# Reading a minibinder interface, mutation by mutation

Our target is the Phage-Barnase-EndoU-ColicinE5/D-RelE like nuclease 3 domain-containing protein from Alicyclobacillaceae.

Here is the target: MPCKEVFTGHVAIQGEDFRRIQEAADRGQNLWRLSPVRTAQEVGTRHLGFRMNDIYTLVEQYRDADSGLMYAVVRVKHRDCVFLVRLYQPVKQGAGGIWVVQSVVEIT

And here is the starting binder: QRYRPSEREIEELAFIVKLLLDNPGFKGGSTAEAVAATLAKMSYEEVKAEIEKIPNKRNRKRALRILKRLAKKDPKRVQRAFKAFLKYLA

Predicted structure:
Amino acid sequence: MPCKEVFTGHVAIQGEDFRRIQEAADRGQNLWRLSPVRTAQEVGTRHLGFRMNDIYTLVEQYRDADSGLMYAVVRVKHRDCVFLVRLYQPVKQGAGGIWVVQSVVEIT
Amino acid sequence: QRYRPSEREIEELAFIVKLLLDNPGFKGGSTAEAVAATLAKMSYEEVKAEIEKIPNKRNRKRALRILKRLAKKDPKRVQRAFKAFLKYLA
């Protein structure tokens, strides 16, 4: 049973100035951006067709050898469908860096 | 180090799992998780044999190409790939 309401593919990022977004987070604004799970949930419910009550689980976090950037994979169970949301940190790496959604794939 | 499939490899593994899930001749389970678990226990040759039974020629060829690529340097990569994929489903 397909979950057609959920976007899949590469996500065009709203508000493209990651440095300004990071600076706001450094000042304590929008701190949900510092969590890959919370970012997947906030962006997912606002833009990707996920629900707040979907099940969001961090399943992987790694540094990409080619780019040197930190990545995370968040599994989203939405109805009977399972999606992977891939996120990365575009400005700072680690605990103080914001996460942005790169892509969504369905794996069921 | 641990096998981590690329985004493309995840999509390709999902394709094979769905293809076999949808094939009534495949006895490996009735959910994507069950099929992936079955495939994770099978050798390259066993998985290949099941894919060869798929009637749709285009899908069969694509799945065999994916499987051959996974197995090229080490046939045991096939089992590791489906184990990694299964972890995403569970």

All the structures and outcomes we discuss are computed predictions, and none has been checked at the bench.

## Step 1: E7P

We begin with E7P, and the result is a loss in predicted binding relative to the starting design. In the binder's first helix, Glu7 hydrogen-bonds to target Ser103 and rests against target Val105. With proline there, the binder cannot be placed reliably. Proline lacks glutamate's polar side chain and can distort a helix, and either could matter. The starting design remains the parent, the best design so far, on which the next mutation is made.

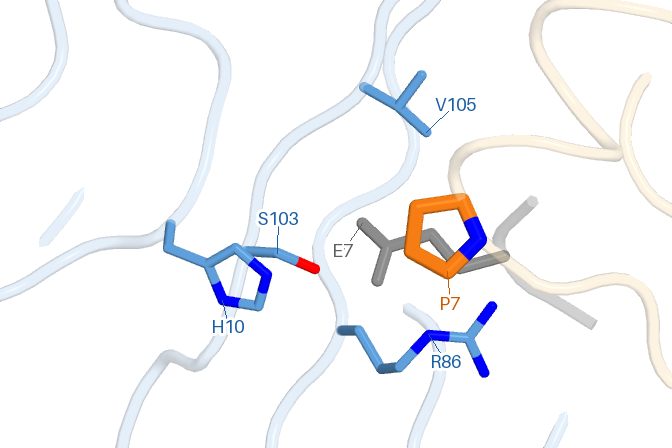
E7P near target Ser103 and Val105, with the old side chain gray, the new one orange and target residues blue. Dashes in these pictures mark polar contacts in a single prediction; the discussion ignores those that don't recur across predictions.

## Step 2: R2P

In the R2P variant, predicted recognition of the target is about equal to the parent's. Position 2 lies in the binder's opening loop, where neither arginine nor proline keeps a lasting contact with the target, so there is presumably little to disturb. We keep the parent.

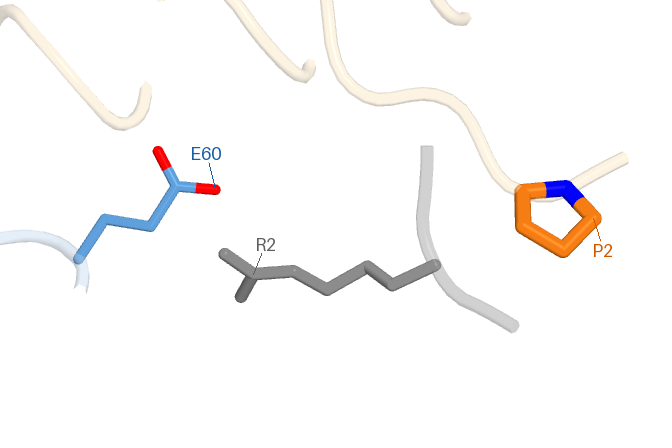
R2P, shown with target Glu60.

## Step 3: R4E

The R4E variant is expected to bind the target far worse than the parent. Arg4, in that same loop, lies against target Glu60 and Tyr62 and forms a salt bridge with Glu60. After the charge reversal, no dependable complex emerges. A likely reason is that a negative side chain now faces a negative partner. Arg4 stays.

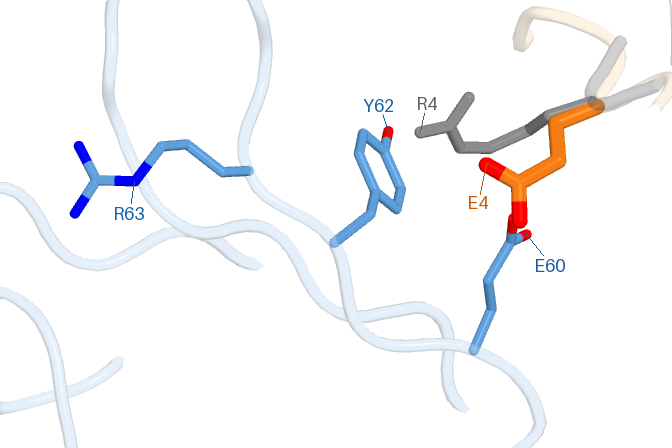
R4E laid onto the parent's pose, beside target Glu60 and Tyr62.

## Step 4: E7W

Introduced into the parent, E7W produces a large gain in predicted binding. Like the glutamate, Trp7 hydrogen-bonds to target Ser103 and touches Val105, but it also spreads across the target's strands, meeting Val73, Leu84, Val85, Arg86, Ser103 and Val104.

Why might that help? This patch is mostly nonpolar, and an indole ring can cover it while still offering a hydrogen-bond donor. That apparently outweighs the loss of a backbone hydrogen bond between binder Ala90 and target Arg75. This variant becomes the parent.

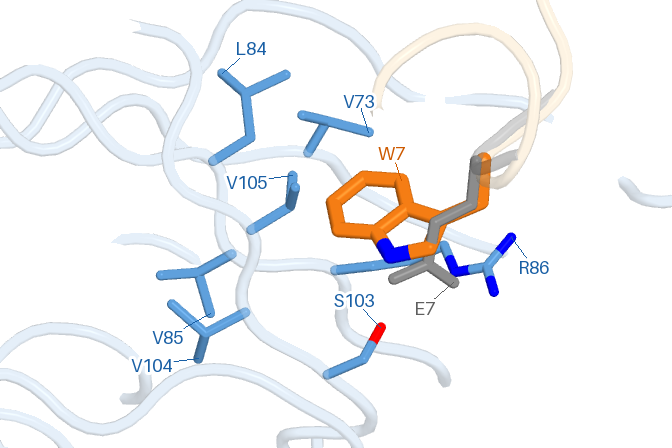
E7W among target Val73, Leu84, Arg86, Ser103 and Val105.

## Step 5: A90Q

Next we examine A90Q, and the result is a gain in modelled binding over the parent. The binder's last residue only grazes target Arg75, whether it is alanine or glutamine, so its own contacts don't explain this. Nearby, though, binder Tyr88 now packs against target Glu60, and binder Leu89 against target Val82. Perhaps the end of helix 5 sits better. We carry A90Q forward with E7W.

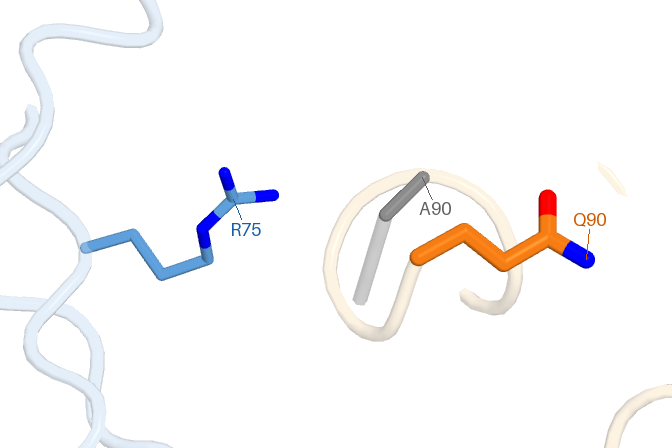
A90Q beside target Arg75.

## Step 6: E11R

In the E11R variant, predicted recognition is poorer than in the parent. Position 11 is one helical turn beyond Trp7, and both glutamate and arginine lean on target Val105. What disappears is the contact between binder Trp7 and target Val104, so the longer, positive side chain may nudge its neighbor. We keep Glu11.

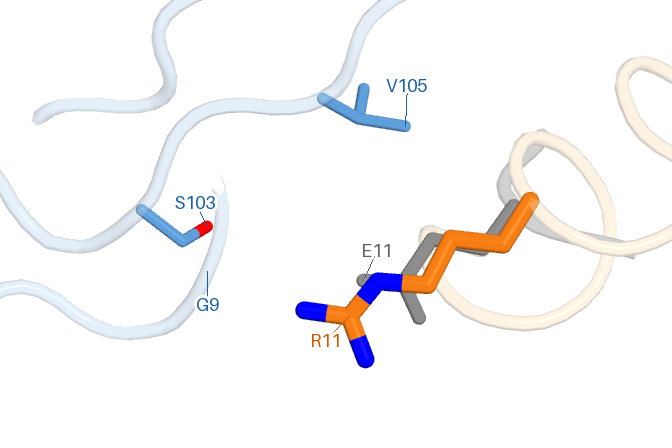
E11R with target Gly9, Ser103 and Val105.

## Step 7: W7E

The W7E variant binds far worse than the parent, according to the prediction. Returning to glutamate preserves the hydrogen bond to target Ser103 but gives up all the packing the ring made across the strands. This suggests that tryptophan's advantage lies in the surface it covers. Trp7 stays.

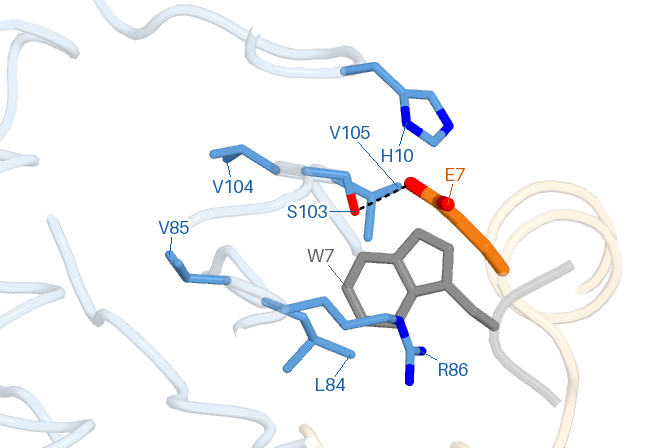
W7E with target Leu84, Arg86, Ser103 and Val105.

## Step 8: E11D

Made in the parent, E11D produces a large loss in computed binding. Aspartate keeps the negative charge but is one methylene shorter, and it only brushes target Val105, where glutamate rests against it. So charge alone is not enough. Reach probably matters, and so may aspartate's lower preference for helices. The parent stands.

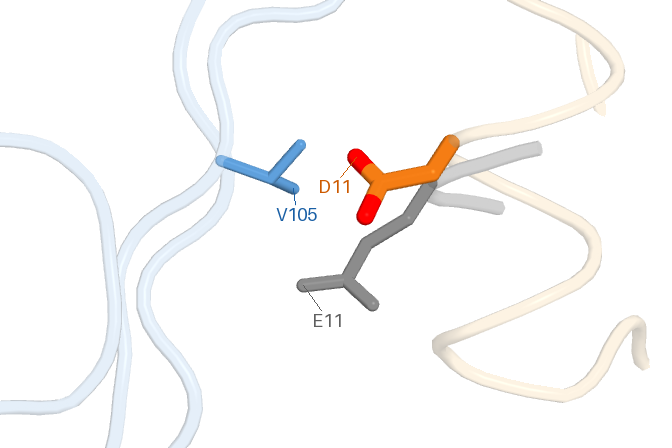
E11D next to target Val105.

## Step 9: Y88L

Turning to Y88L, we find a loss in predicted binding relative to the parent. Tyr88, in binder helix 5, lies against target Val59, Glu60 and Leu84 and hydrogen-bonds to Glu60. Leucine retains only the backbone hydrogen bond to target Arg75.

Binder Arg4 also comes away from target Glu60 and Tyr62, and a new contact between binder Leu89 and target Thr108 does not compensate. Being hydrophobic seems insufficient here, and we keep the tyrosine.

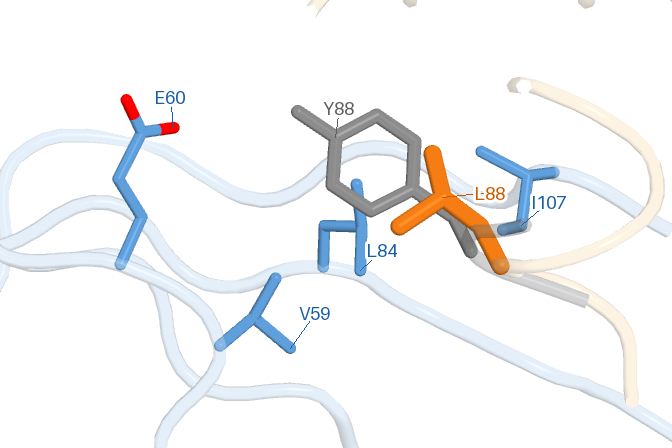
Y88L with target Val59, Glu60 and Leu84.

## Step 10: A32Y

In the A32Y variant, modelled recognition is far poorer than in the parent. Both side chains reach from binder helix 2 to target Thr108. With tyrosine, however, binder Tyr88 loses its packing against target Glu60, and binder Leu89 leaves target Val82. The added bulk plausibly shifts how helix 5 meets the target. Ala32 remains.

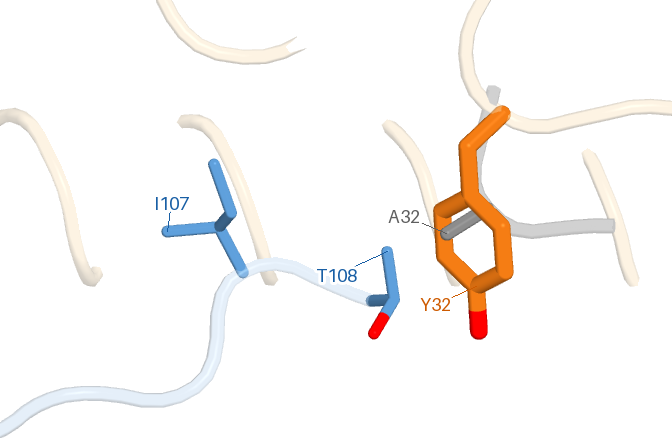
A32Y beside target Ile107 and Thr108.

## Step 11: E11Y

The E11Y variant is predicted to bind far worse than the parent. Tyrosine still meets target Val105, as glutamate does, while binder Tyr88 loses its packing against target Glu60. A rigid ring may fit awkwardly at position 11, but these modest changes don't explain so large a drop. We leave the mutation behind.

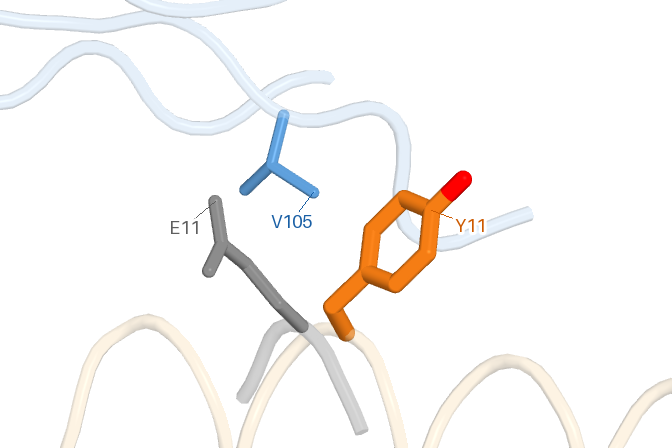
E11Y next to target Val105.

## Step 12: I10A

Introduced into the parent, I10A produces a large loss in expected binding. Ile10, in binder helix 1, sits against target Leu84, which binder Trp7 and Tyr88 also touch. With alanine, the binder's position on the target becomes uncertain. Trimming the side chain probably leaves a gap in this hydrophobic cluster, and we keep Ile10.

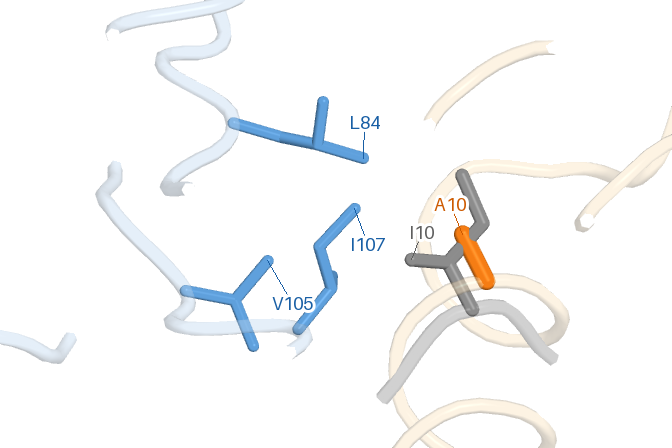
I10A with target Leu84, Val105 and Ile107.

## Step 13: F85W

For F85W, the result is a large loss in predicted binding relative to the parent. Either ring reaches from binder helix 5 to target Ile107. But binder Trp7 loses target Val104 and binder Tyr88 stops packing against target Glu60, even as binder Leu89 picks up target Thr108. The larger ring may be accommodated at its neighbors' expense. Phe85 stays.

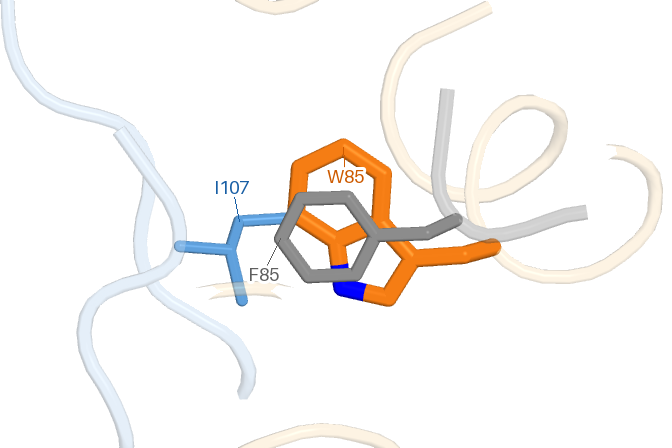
F85W beside target Ile107.

## Step 14: E11L

In the E11L variant, computed recognition is poorer than in the parent. Leucine might seem a natural partner for target Val105, and it does preserve that contact. Yet binder Trp7 no longer packs against target Ser103 or Val104. As with arginine, the cost may come through the neighboring tryptophan. We stay with glutamate.

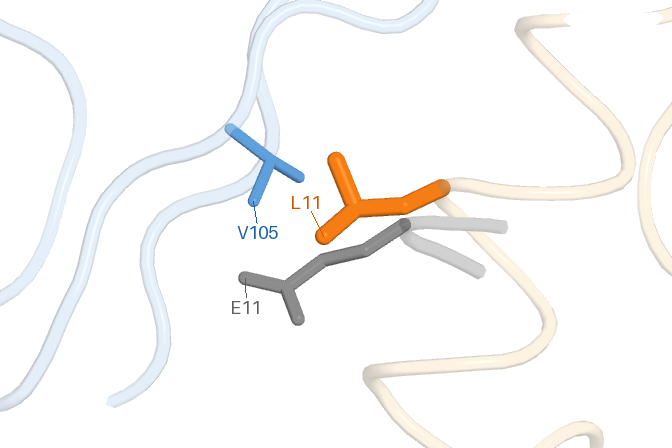
E11L next to target Val105.

## Step 15: Y88E

The Y88E variant is expected to bind far worse than the parent, and it has no well-defined position on the target. The mutation removes the ring that covers target Val59 and Leu84 and would put a negative charge near target Glu60, tyrosine's hydrogen-bond partner. Lost packing and repulsion could both contribute. The parent is unchanged.

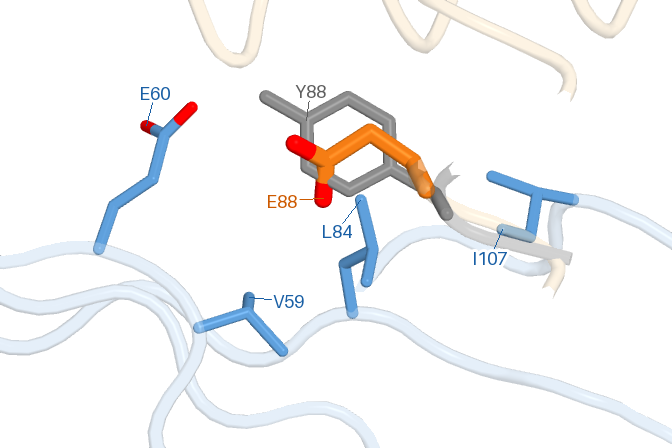
Y88E laid onto the parent's pose, with target Val59, Glu60 and Leu84.

## Step 16: R4Y

Placed in the parent, R4Y produces a large loss in predicted binding. In this parent, Arg4 lies along target Glu60 and Tyr62, without the salt bridge seen at the start. Tyrosine merely skims the first and loses the second. Its stiff, bulky ring may be unable to settle where the flexible arginine does. We keep Arg4.

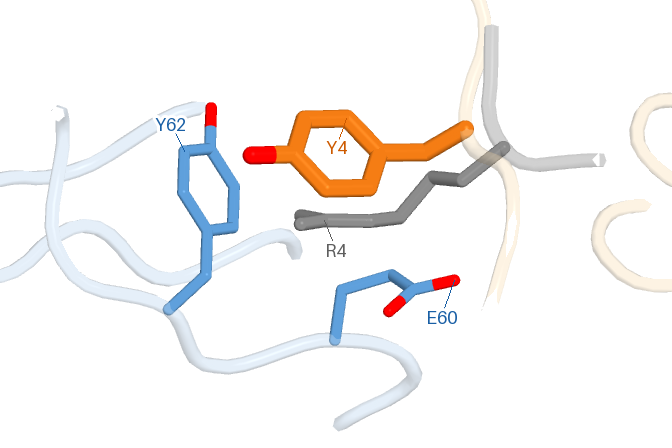
R4Y with target Glu60 and Tyr62.

## Step 17: L89F

Now we examine L89F, and the result is a gain in predicted binding over the parent. Leu89, in binder helix 5, touches target Val82 and Ile107, whereas phenylalanine keeps only Ile107. The contacts alone don't account for the improvement, although a flat ring may fit that isoleucine more snugly. L89F joins E7W and A90Q in the parent.

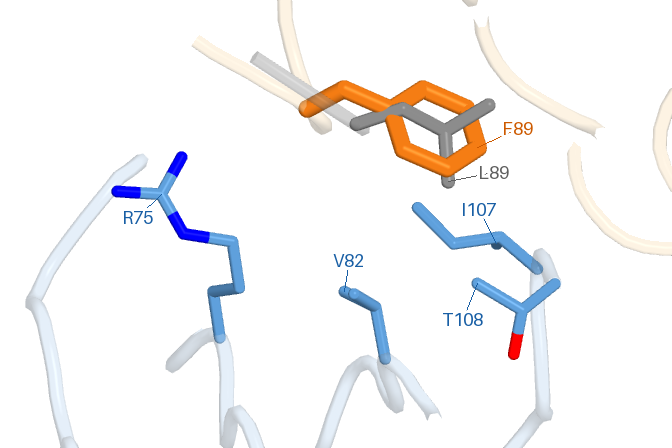
L89F with target Arg75, Val82, Ile107 and Thr108.

## Step 18: R4V

In the R4V variant, modelled recognition is about equal to the parent's. Valine stays against target Glu60 but lets go of Tyr62. Meanwhile, binder Arg2 forms a salt bridge with target Glu60, which may make up the difference. With no clear gain, we retain Arg4.

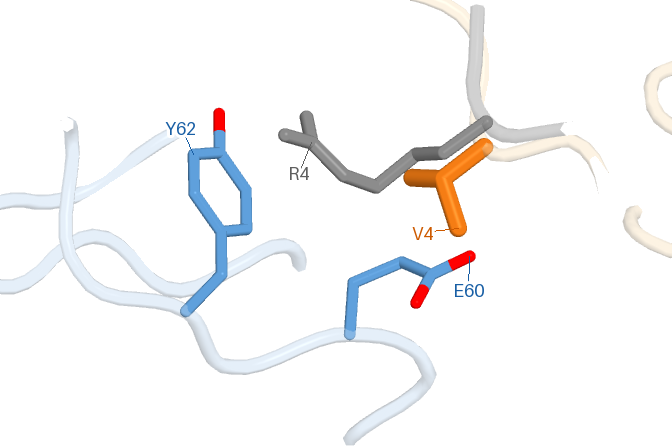
R4V with target Glu60 and Tyr62.

## Step 19: Y88A

The Y88A variant is predicted to bind far worse than the parent, and no reliable bound arrangement appears. Alanine has neither the ring that meets target Val59 and Leu84 nor a hydroxyl to offer target Glu60. Since it adds no charge and suits a helix, the missing side chain is the likeliest cause. Tyr88 stays.

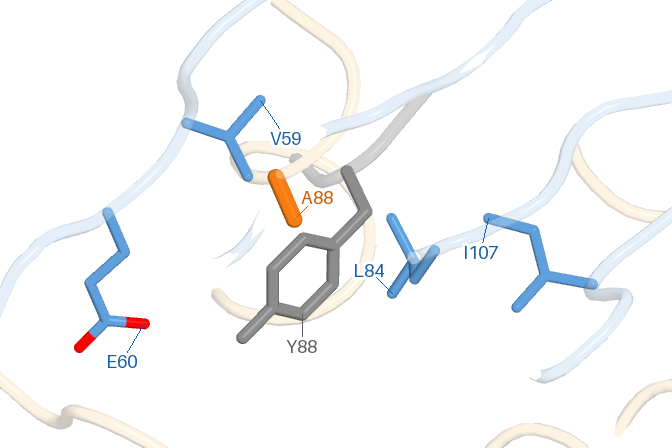
Y88A with target Val59, Glu60 and Leu84.

## E7W/L89F/A90Q: what this target wants

The best design overall carries E7W/L89F/A90Q. Its complex is modelled with confidence, and its predicted binding is far better than the starting design's.

Here is its sequence: QRYRPSWREIEELAFIVKLLLDNPGFKGGSTAEAVAATLAKMSYEEVKAEIEKIPNKRNRKRALRILKRLAKKDPKRVQRAFKAFLKYFQ

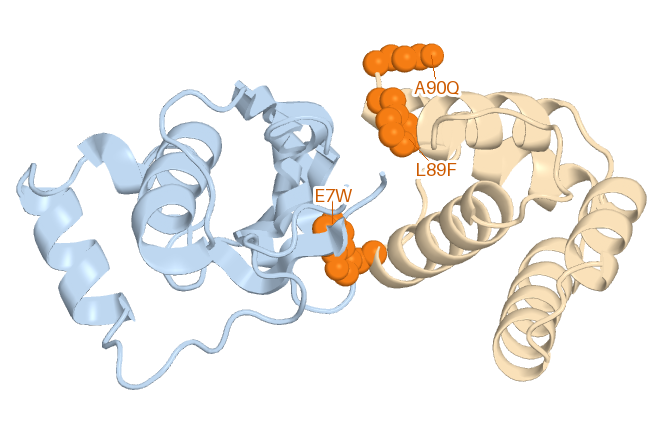
The whole final complex, with the target pale blue, the binder pale orange and the E7W/L89F/A90Q side chains as orange spheres.

So what do the predictions favor? They favor a binder whose first and fifth helices cover the target's largely nonpolar strands and nearby Ile107. Binder position 7 does best with tryptophan, which combines broad packing with a hydrogen bond to target Ser103. Position 88 prefers tyrosine, with a ring for target Val59 and Leu84 and a hydrogen bond for target Glu60. Position 10 appears to need hydrophobic bulk, like isoleucine's, against target Leu84.

Around that core, fit seems to matter more than size alone. Phenylalanine is favored at binder positions 85 and 89, against target Ile107, and a small alanine at 32, against target Thr108. Glutamate at 11 outranks every replacement tried. Position 4 accepts arginine or, perhaps with help from binder Arg2, valine. Glutamine at 90 seems to help indirectly.

The predictions argue against proline at binder position 7, negative charge at 4 or 88 near target Glu60, and shorter side chains at 10, 11 or 88. They also warn against adding large rings indiscriminately: tyrosine at 4, 11 or 32 and tryptophan at 85 each bring a large loss in predicted binding.